# Side-chain edits to a minibinder against a Kiritimatiellota HMA domain-containing protein

The binder covers a surface made of one helix, the loops around it and a small piece of strand. It mixes aromatic rings and aliphatic patches with polar and positively charged groups, and belongs to an HMA domain-containing protein from Kiritimatiellota.

Target sequence: MKKQLLYSIFLVAALLSAACHRNDIRTETFQIEQLRSDEGVQLIAKALKTLPGIQEIRPNLETHTLTVVFNGRMLYLKNIEYTIVHAGFSLPYWPAPDEAKASLPEELQ

Starting binder, 80 residues: SEKRELLYKIEYYTVDKAMKQGIYGQGHPLEEDEIKEILEKFGLDADKVLKELKKYMKKLGKGDKITQEDFDNFMELYLQ

Co-folded model of the target and the binder:
């Protein structure tokens, strides 16, 4: 009984310590209607790889979303949004410049 | 609204300027001269707005370094 409670307290303390160690990891999900194929995923991931602090990119082609996990001490949300739209992928609140959009394969435009 | 459009123009100008210099968010604070230039470009009273921005930063306890995120958060409040 008391040994199991001690193990549980130790596990909670270890989890809390890990969370403090990673202290500004942010997750944002972007609606990107042009994200329709694996080629689109490869192109947007290539653009995002130019940024420091990206930790994980999770595309969902069924919902046309991109989830990005990043270090908020290194990277600001607007840097990610800028990179997405300048790769030619419009956001609902920030249309991609025409020249960037024209650089994509026609089926992704 | 006209104020929301101004806010977005300021935010987009600020991030575009930084990205063209290869500068990313939180590790590169905006200098006061840069903030004044941005505010003046969009027709705002830079001295007045900077005074309020510094009060905002002091309330947050963040000191003298003003990131783009700090500036954007402040401008959302200032222009609402």
């Amino acid at each position: 009984m008391k040994k199991q409670l001690l193990y549980s307290i130790f596990l909670v303390a270890a989890l809390l310590s890990a969370a403090c160690h990673r202290n500004d990891i942010r997750t944002e999900t972007f609606q990107i209607e042009q994200l329709r194929s694996d080629e689109g995923v490869q192109l947007i991931a290539k653009a995002l790889k130019t940024l420091p602090g990206i930790q994980e990119i999770r595309p969902n082609l069924e919902t046309h979303t991109l989830t990005v996990v990043f270090n908020g001490r290194m990277l600001y949300l607007k840097n990610i949004e800028y990179t997405i739209v300048h790769a030619g992928f419009s956001l609902p609140y920030w249309p991609a410049p025409d020249e960037a959009k024209a650089s994509l394969p026609e089926e992704l435009q | 609204s006209e104020k929301r459009e101004l806010l977005y123009k300021i935010e987009y100008y600020t991030v575009d300027k930084a990205m063209k210099q290869g500068i990313y968010g939180q590790g590169h604070p905006l200098e006061e001269d840069e903030i004044k230039e941005i505010l003046e470009k969009f027709g705002l009273d830079a001295d007045k707005v900077l005074k309020e921005l510094k009060k905002y930063m002091k309330k947050l306890g963040k000191g003298d370094k003003i990131t783009q995120e700090d500036f954007d958060n402040f401008m959302e409040l200032y222009l609402q």

At the start, binder helix 1 lies across the target's helical K78, N79 and Y82 and reaches its loop residues Y93 and W94. The following binder loop meets the target's L51, P52 and L75, while binder helix 4 faces its Y76 and R26.

All structures and binding outcomes here are computed, not measured. Each variant is built on and compared with the incumbent, the best design so far.

## E11W

The E11W variant and the starting design are predicted to bind about equally well. Binder E11, in helix 1, packs against target K78 and forms a salt bridge with it. Tryptophan keeps the packing but gives up the charge pair, so its larger surface may roughly offset that loss. The edit is set aside.

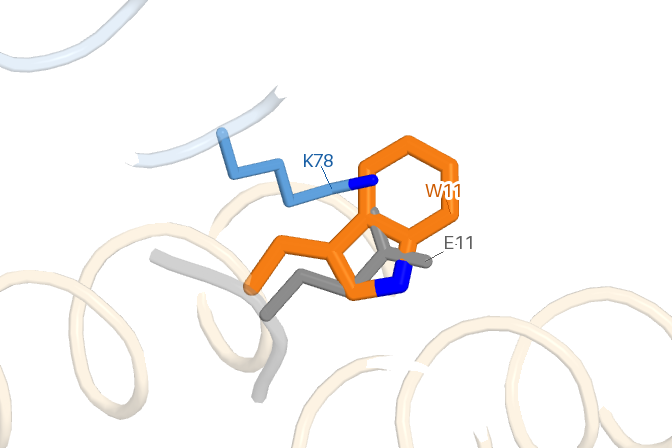
E11W beside target K78, with the old side chain gray, the new one orange and target residues blue. The close-ups each come from a single predicted structure, whose polar contacts are dashed; a bond that most other predictions lack is treated as absent in the text.

## E69Q

If E69Q is introduced, binding is predicted to improve. Binder E69, in helix 4, pairs with target R26 and rests on target Y76, whereas the neutral glutamine has no lasting contact. Binder V15 and Q26 now meet Y76, and binder G25 gains a backbone hydrogen bond to target M74, although binder Q68 and D72 lose interactions with Y76. The benefit may come from this rearrangement. E69Q is carried forward.

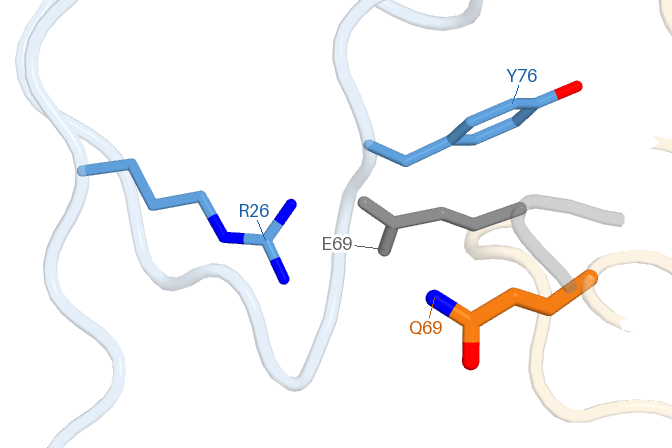
E69Q with target R26 and Y76.

## E11W on the E69Q design

On this prediction, E11W would make the incumbent's binding weaker. The salt bridge to target K78 goes again, and binder V15 leaves target Y76. Yet W11 now reaches target W94, and binder Y8 settles against target Y93, W94 and P95. The contacts do not clearly explain the decline, but the edit's effect evidently depends on its background. It is dropped.

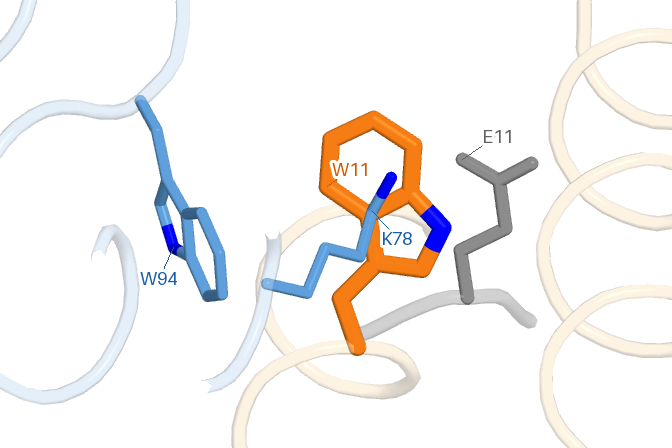
E11W with target K78 and W94.

## E11W/Q68R

Introduce E11W/Q68R and the expected result is an improvement in binding. The pose shifts, with W11 and Y8 making the same aromatic contacts as in the previous variant. In helix 4, where Q68 had no stable contact, R68 lies against target Y76 and hydrogen-bonds to target N79. Arginine suits this spot because it can cover a ring while donating a hydrogen bond.

Only Q68R separates this variant from the previous one, so it accounts for the turnaround, at least alongside W11. Both edits join E69Q in the incumbent.

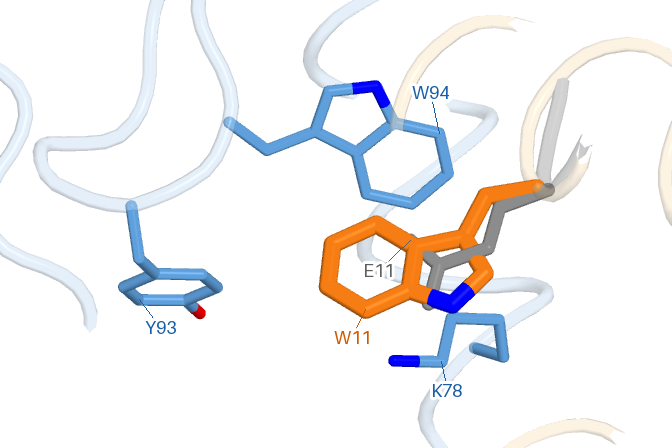
E11W with target K78, Y93 and W94, the old binder laid onto the new pose.

## Y24R/Q69T

For Y24R/Q69T, the predicted call is much reduced binding. The binder's loop residue Y24 packs on target L51, P52 and L75, with a backbone hydrogen bond to target Y76. Arginine retains only P52 and L75, and its charge seems ill suited to this nonpolar patch. Binder Q69 rests on Y76 in the current pose, but the shorter threonine only grazes it. Either edit could be responsible, and neither is kept.

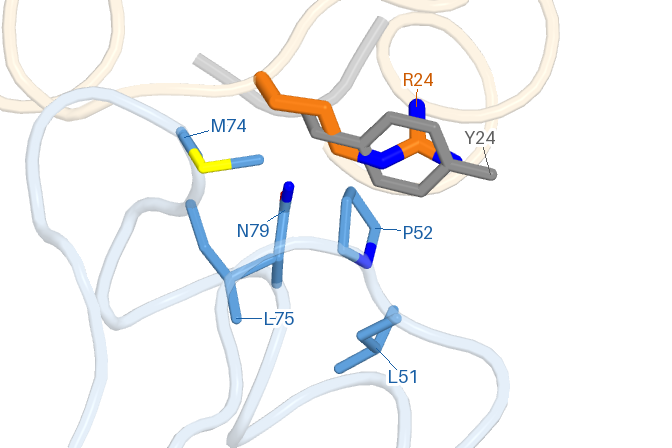
Y24R with target L51, P52, M74, L75 and N79.

## Y12A/Q26V

Against the incumbent, Y12A/Q26V is predicted to bind about the same. Binder Y12, in helix 1, sits among target Y82, V85, H86, W94 and P97 and hydrogen-bonds to H86; alanine touches only Y82. In the binder loop, valine keeps Q26's packing on target Y76 but cannot make its hydrogen bond to target R26. Binder D16 also lets go of Y82. The contacts leave unexplained why these losses cost so little. The incumbent stays.

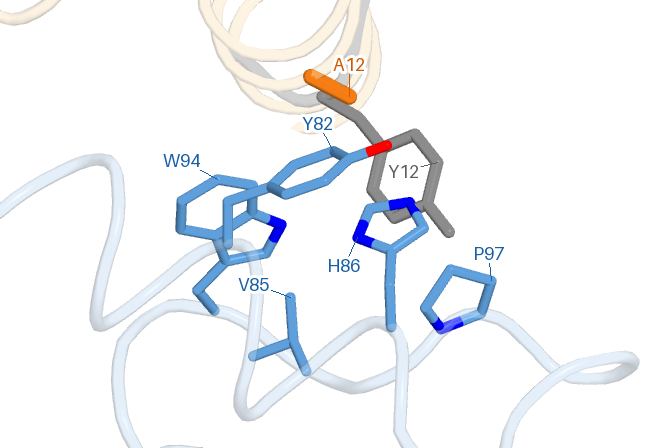
Y12A with target Y82, V85, H86, W94 and P97.

## V15W/R68E

With V15W/R68E, binding is expected to weaken sharply, and the binder cannot be placed reliably. Binder V15 fits against target K78, N79 and Y82, where tryptophan may be too bulky. Glutamate at binder position 68 reverses the charge and cannot donate arginine's hydrogen bond to N79. The two effects cannot be separated, and both edits are discarded.

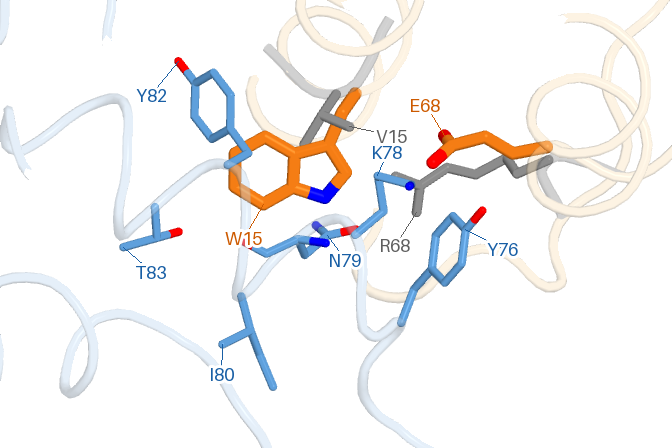
V15W/R68E laid onto the earlier design's pose, with target Y76, K78, N79, I80, Y82 and T83.

## Y12L/Q26V

Y12L/Q26V would, by prediction, make binding far weaker, leaving no dependable pose. It differs from Y12A/Q26V only at binder position 12, so leucine is the damaging difference. Its branched side chain may fit badly between target Y82 and W94, where a flat ring lies and alanine simply leaves space. The variant is dropped.

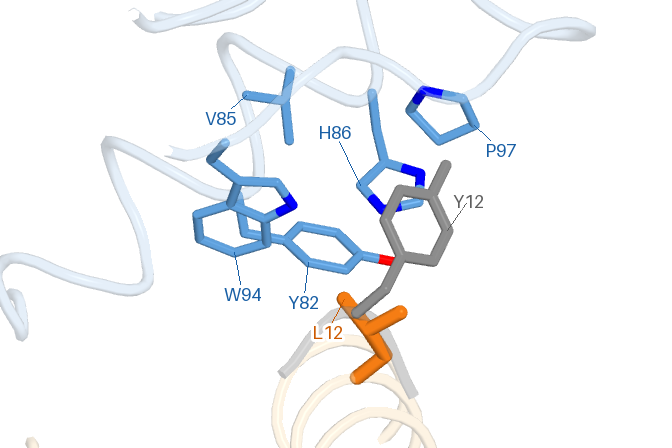
Y12L with target Y82, V85, H86, W94 and P97.

## M19S/D72N

Introduce M19S/D72N and the modelled result is a steep decline in binding, with the placement uncertain. Binder M19, in helix 1, covers target N79 and Y82, which serine is probably too short to do. Binder D72, in helix 4, packs on and hydrogen-bonds to target Y76; asparagine preserves its shape but removes its charge. Neither edit is isolated, and neither is retained.

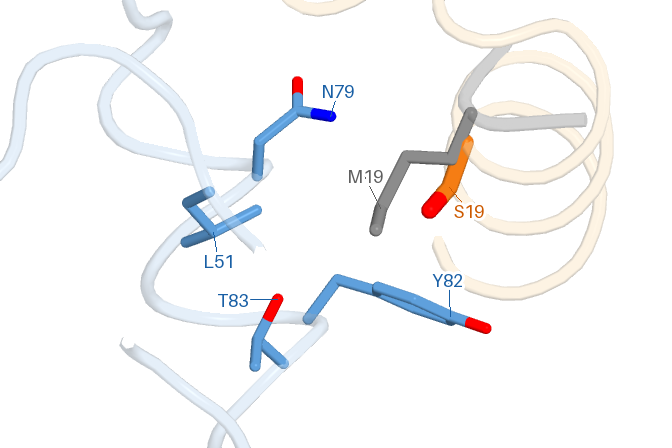
M19S with target L51, N79, Y82 and T83.

## Y8S/W11T

The prediction for Y8S/W11T is greatly reduced binding. Binder Y8 spreads over target Y93, W94 and P95, while serine only brushes W94. T11 still touches target K78 and W94, but offers less surface than tryptophan. Farther away, binder Q26 loses target R26 and binder Q69 loses target Y76. Removing both rings from helix 1 plausibly loosens the whole interface. The pair is discarded.

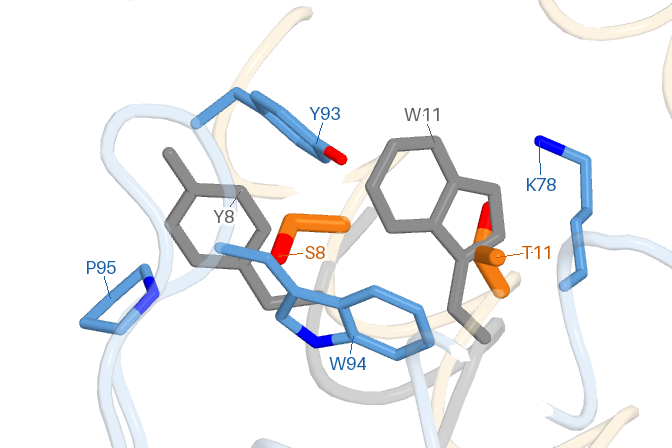
Y8S/W11T with target K78, Y93, W94 and P95.

## D72T

Compared with the incumbent, D72T is predicted to bind far more weakly. Threonine keeps a hydrogen bond to target Y76 but loses aspartate's packing there, and binder Q26 disengages from target R26 and Y76. Preserving the hydrogen bond is therefore insufficient; aspartate's shape and charge may both help organize this region. D72 stays.

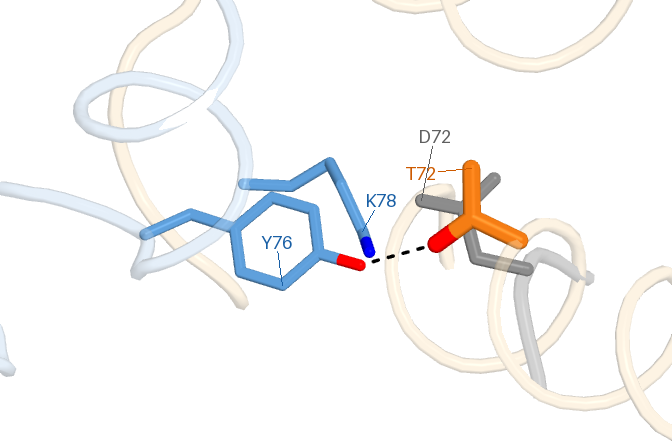
D72T with target Y76 and K78.

## Y12H/D72E

If Y12H/D72E is introduced, predicted binding falls steeply and no trustworthy pose emerges. Histidine is smaller and more polar than tyrosine, and may fill the space between target Y82 and W94 poorly. Glutamate keeps binder D72's charge but lengthens the side chain facing target Y76. Both edits look conservative, yet either could cause the loss. Neither is carried forward.

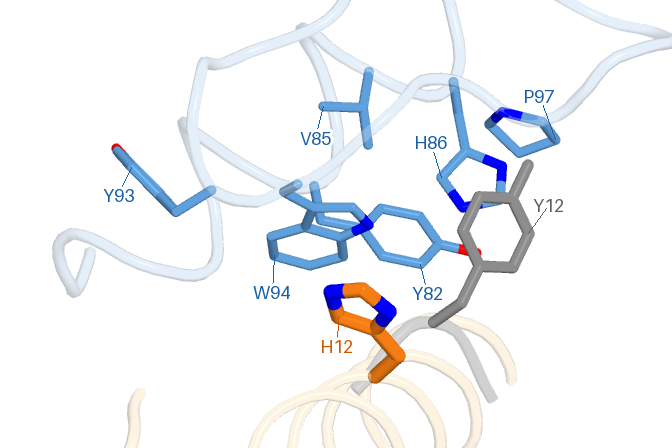
Y12H with target Y82, V85, H86, Y93, W94 and P97.

## R68L

On this prediction, R68L would make binding much weaker. Leucine still packs against target Y76 but cannot hydrogen-bond to target N79. Binder V15 also loses N79, Y24 its backbone bond to Y76, and Q26 its bond to target R26. New contacts from binder G25 and D72 do not compensate, which suggests that arginine's polar tip helps set the pose. R68 stays.

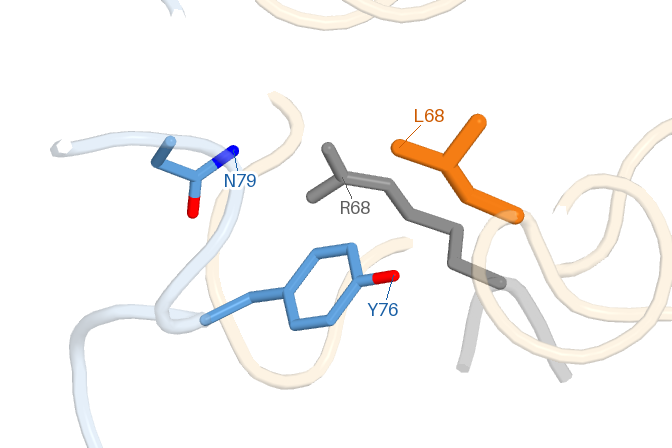
R68L with target Y76 and N79.

## I23L/R68F

Introduce I23L/R68F and a large decline in binding is expected, with no reliable placement. The binder's loop residue I23 hydrogen-bonds to target N79 through its backbone, which leucine could do in principle. Phenylalanine offers target Y76 a ring but has no side-chain donor for N79. This variant alone cannot assign the loss, and it is dropped.

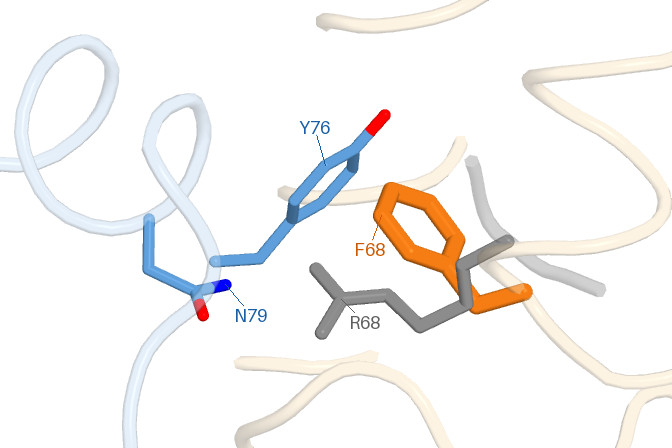
R68F with target Y76 and N79.

## Y24K/Q26M

For Y24K/Q26M, the computed call is far poorer binding and an unresolved pose. Lysine, like arginine earlier, replaces the binder ring on target L51, P52 and L75 with a flexible, charged chain. Methionine lacks the amide that binder Q26 offers target R26. That bond was dispensable in Y12A/Q26V, making Y24K the likelier cause, though this is untested. Both edits are discarded.

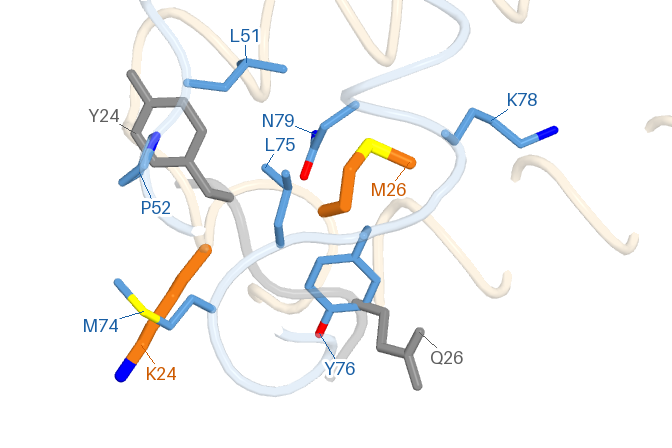
Y24K/Q26M with target L51, P52, M74, L75, Y76, K78 and N79.

## R68F

R68F alone is predicted to bind far more weakly than the incumbent, again without a credible pose. It thus suffices to explain the I23L/R68F result. Taken with R68L, it suggests that a nonpolar group beside target Y76 cannot replace a side chain that also bonds to target N79. Arginine is retained.

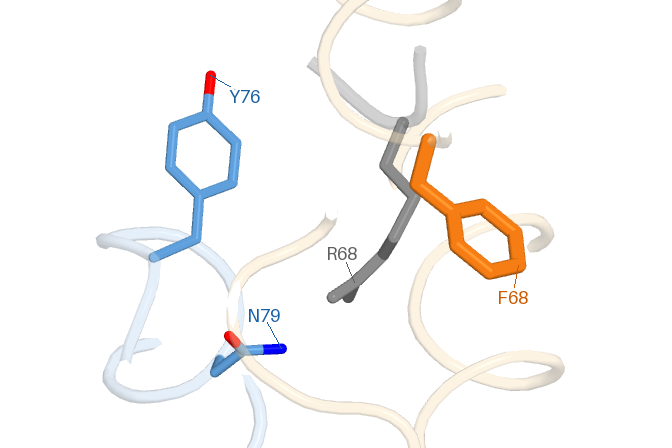
R68F with target Y76 and N79.

## Y12E

If Y12E is introduced, modelled binding weakens greatly. Of tyrosine's target partners, glutamate keeps only W94. Binder V15 and R68 also lose target N79, which binder Y24 and G25 now contact. Since alanine is tolerated alongside Q26V, lost packing is probably not the whole explanation; a charge in this largely nonpolar site may be costly. The edit is dropped.

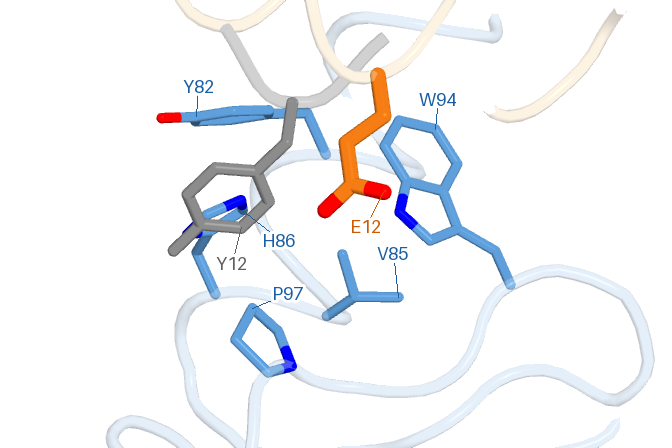
Y12E with target Y82, V85, H86, W94 and P97.

## R4Q/Y12W

On this prediction, R4Q/Y12W would make binding stronger. Binder R4, early in helix 1, hydrogen-bonds to the backbone of target Y93, which glutamine scarcely touches. W12 loses tyrosine's hydrogen bond to target H86 but still packs on target Y82, V85, H86, W94 and P97. The broader ring may fill this site better, although neither edit is tested alone. Both are carried forward.

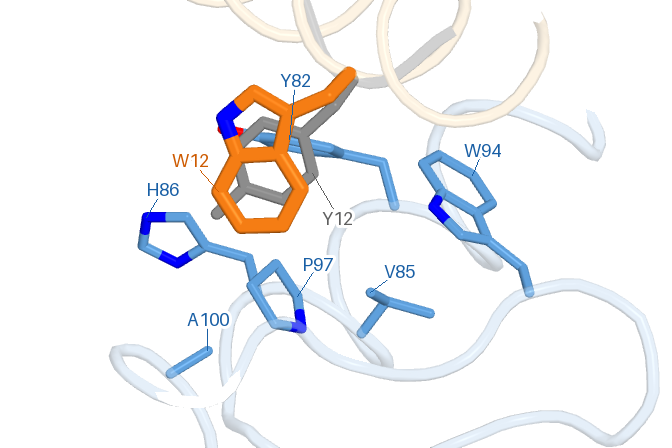
Y12W with target Y82, V85, H86, W94, P97 and A100.

## The final design

The best design carries R4Q/E11W/Y12W/Q68R/E69Q. It is predicted to bind far better than the start, with a confidently modelled interface.

Final sequence: SEKQELLYKIWWYTVDKAMKQGIYGQGHPLEEDEIKEILEKFGLDADKVLKELKKYMKKLGKGDKITRQDFDNFMELYLQ

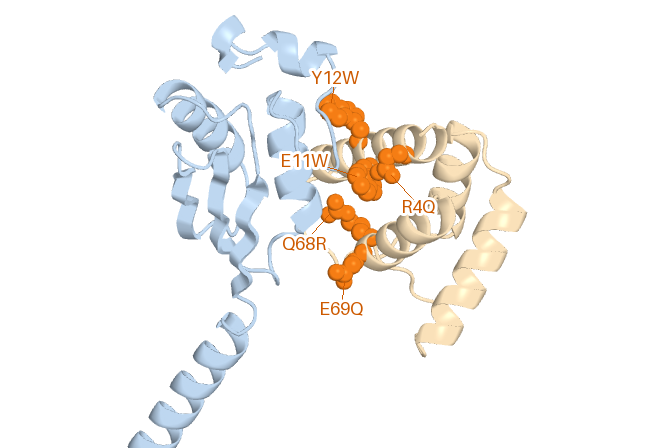
The final complex, with the target pale blue, the binder pale orange and side chains that differ from the start as orange spheres.

## What this target wants

The predictions favor an aromatic face on binder helix 1: Y8 over target Y93, W94 and P95, W11 against target K78 and W94, and W12 in the site lined by target Y82, V85, H86, W94 and P97. W11 is part of a gain only alongside R68. At position 12, avoid glutamate and be wary of leucine and histidine; alanine is tolerated with Q26V.

Around target N79 and Y82, the favored design keeps a compact V15, a hydrogen-bonding D16 and a long, nonpolar M19, though none is tested singly. In the binder loop, it keeps Y24 on target L51, P52 and L75; both variants with a positive charge there fare much worse, each with a second edit.

The clearest preferences surround target Y76. The predictions favor arginine at binder position 68, spanning Y76 and N79, over leucine or phenylalanine. They favor aspartate over threonine at 72 and, in the starting background, glutamine over glutamate at 69. Avoid judging an edit by one contact: here a salt bridge can be lost with a predicted gain, and a hydrogen bond preserved with a large predicted loss.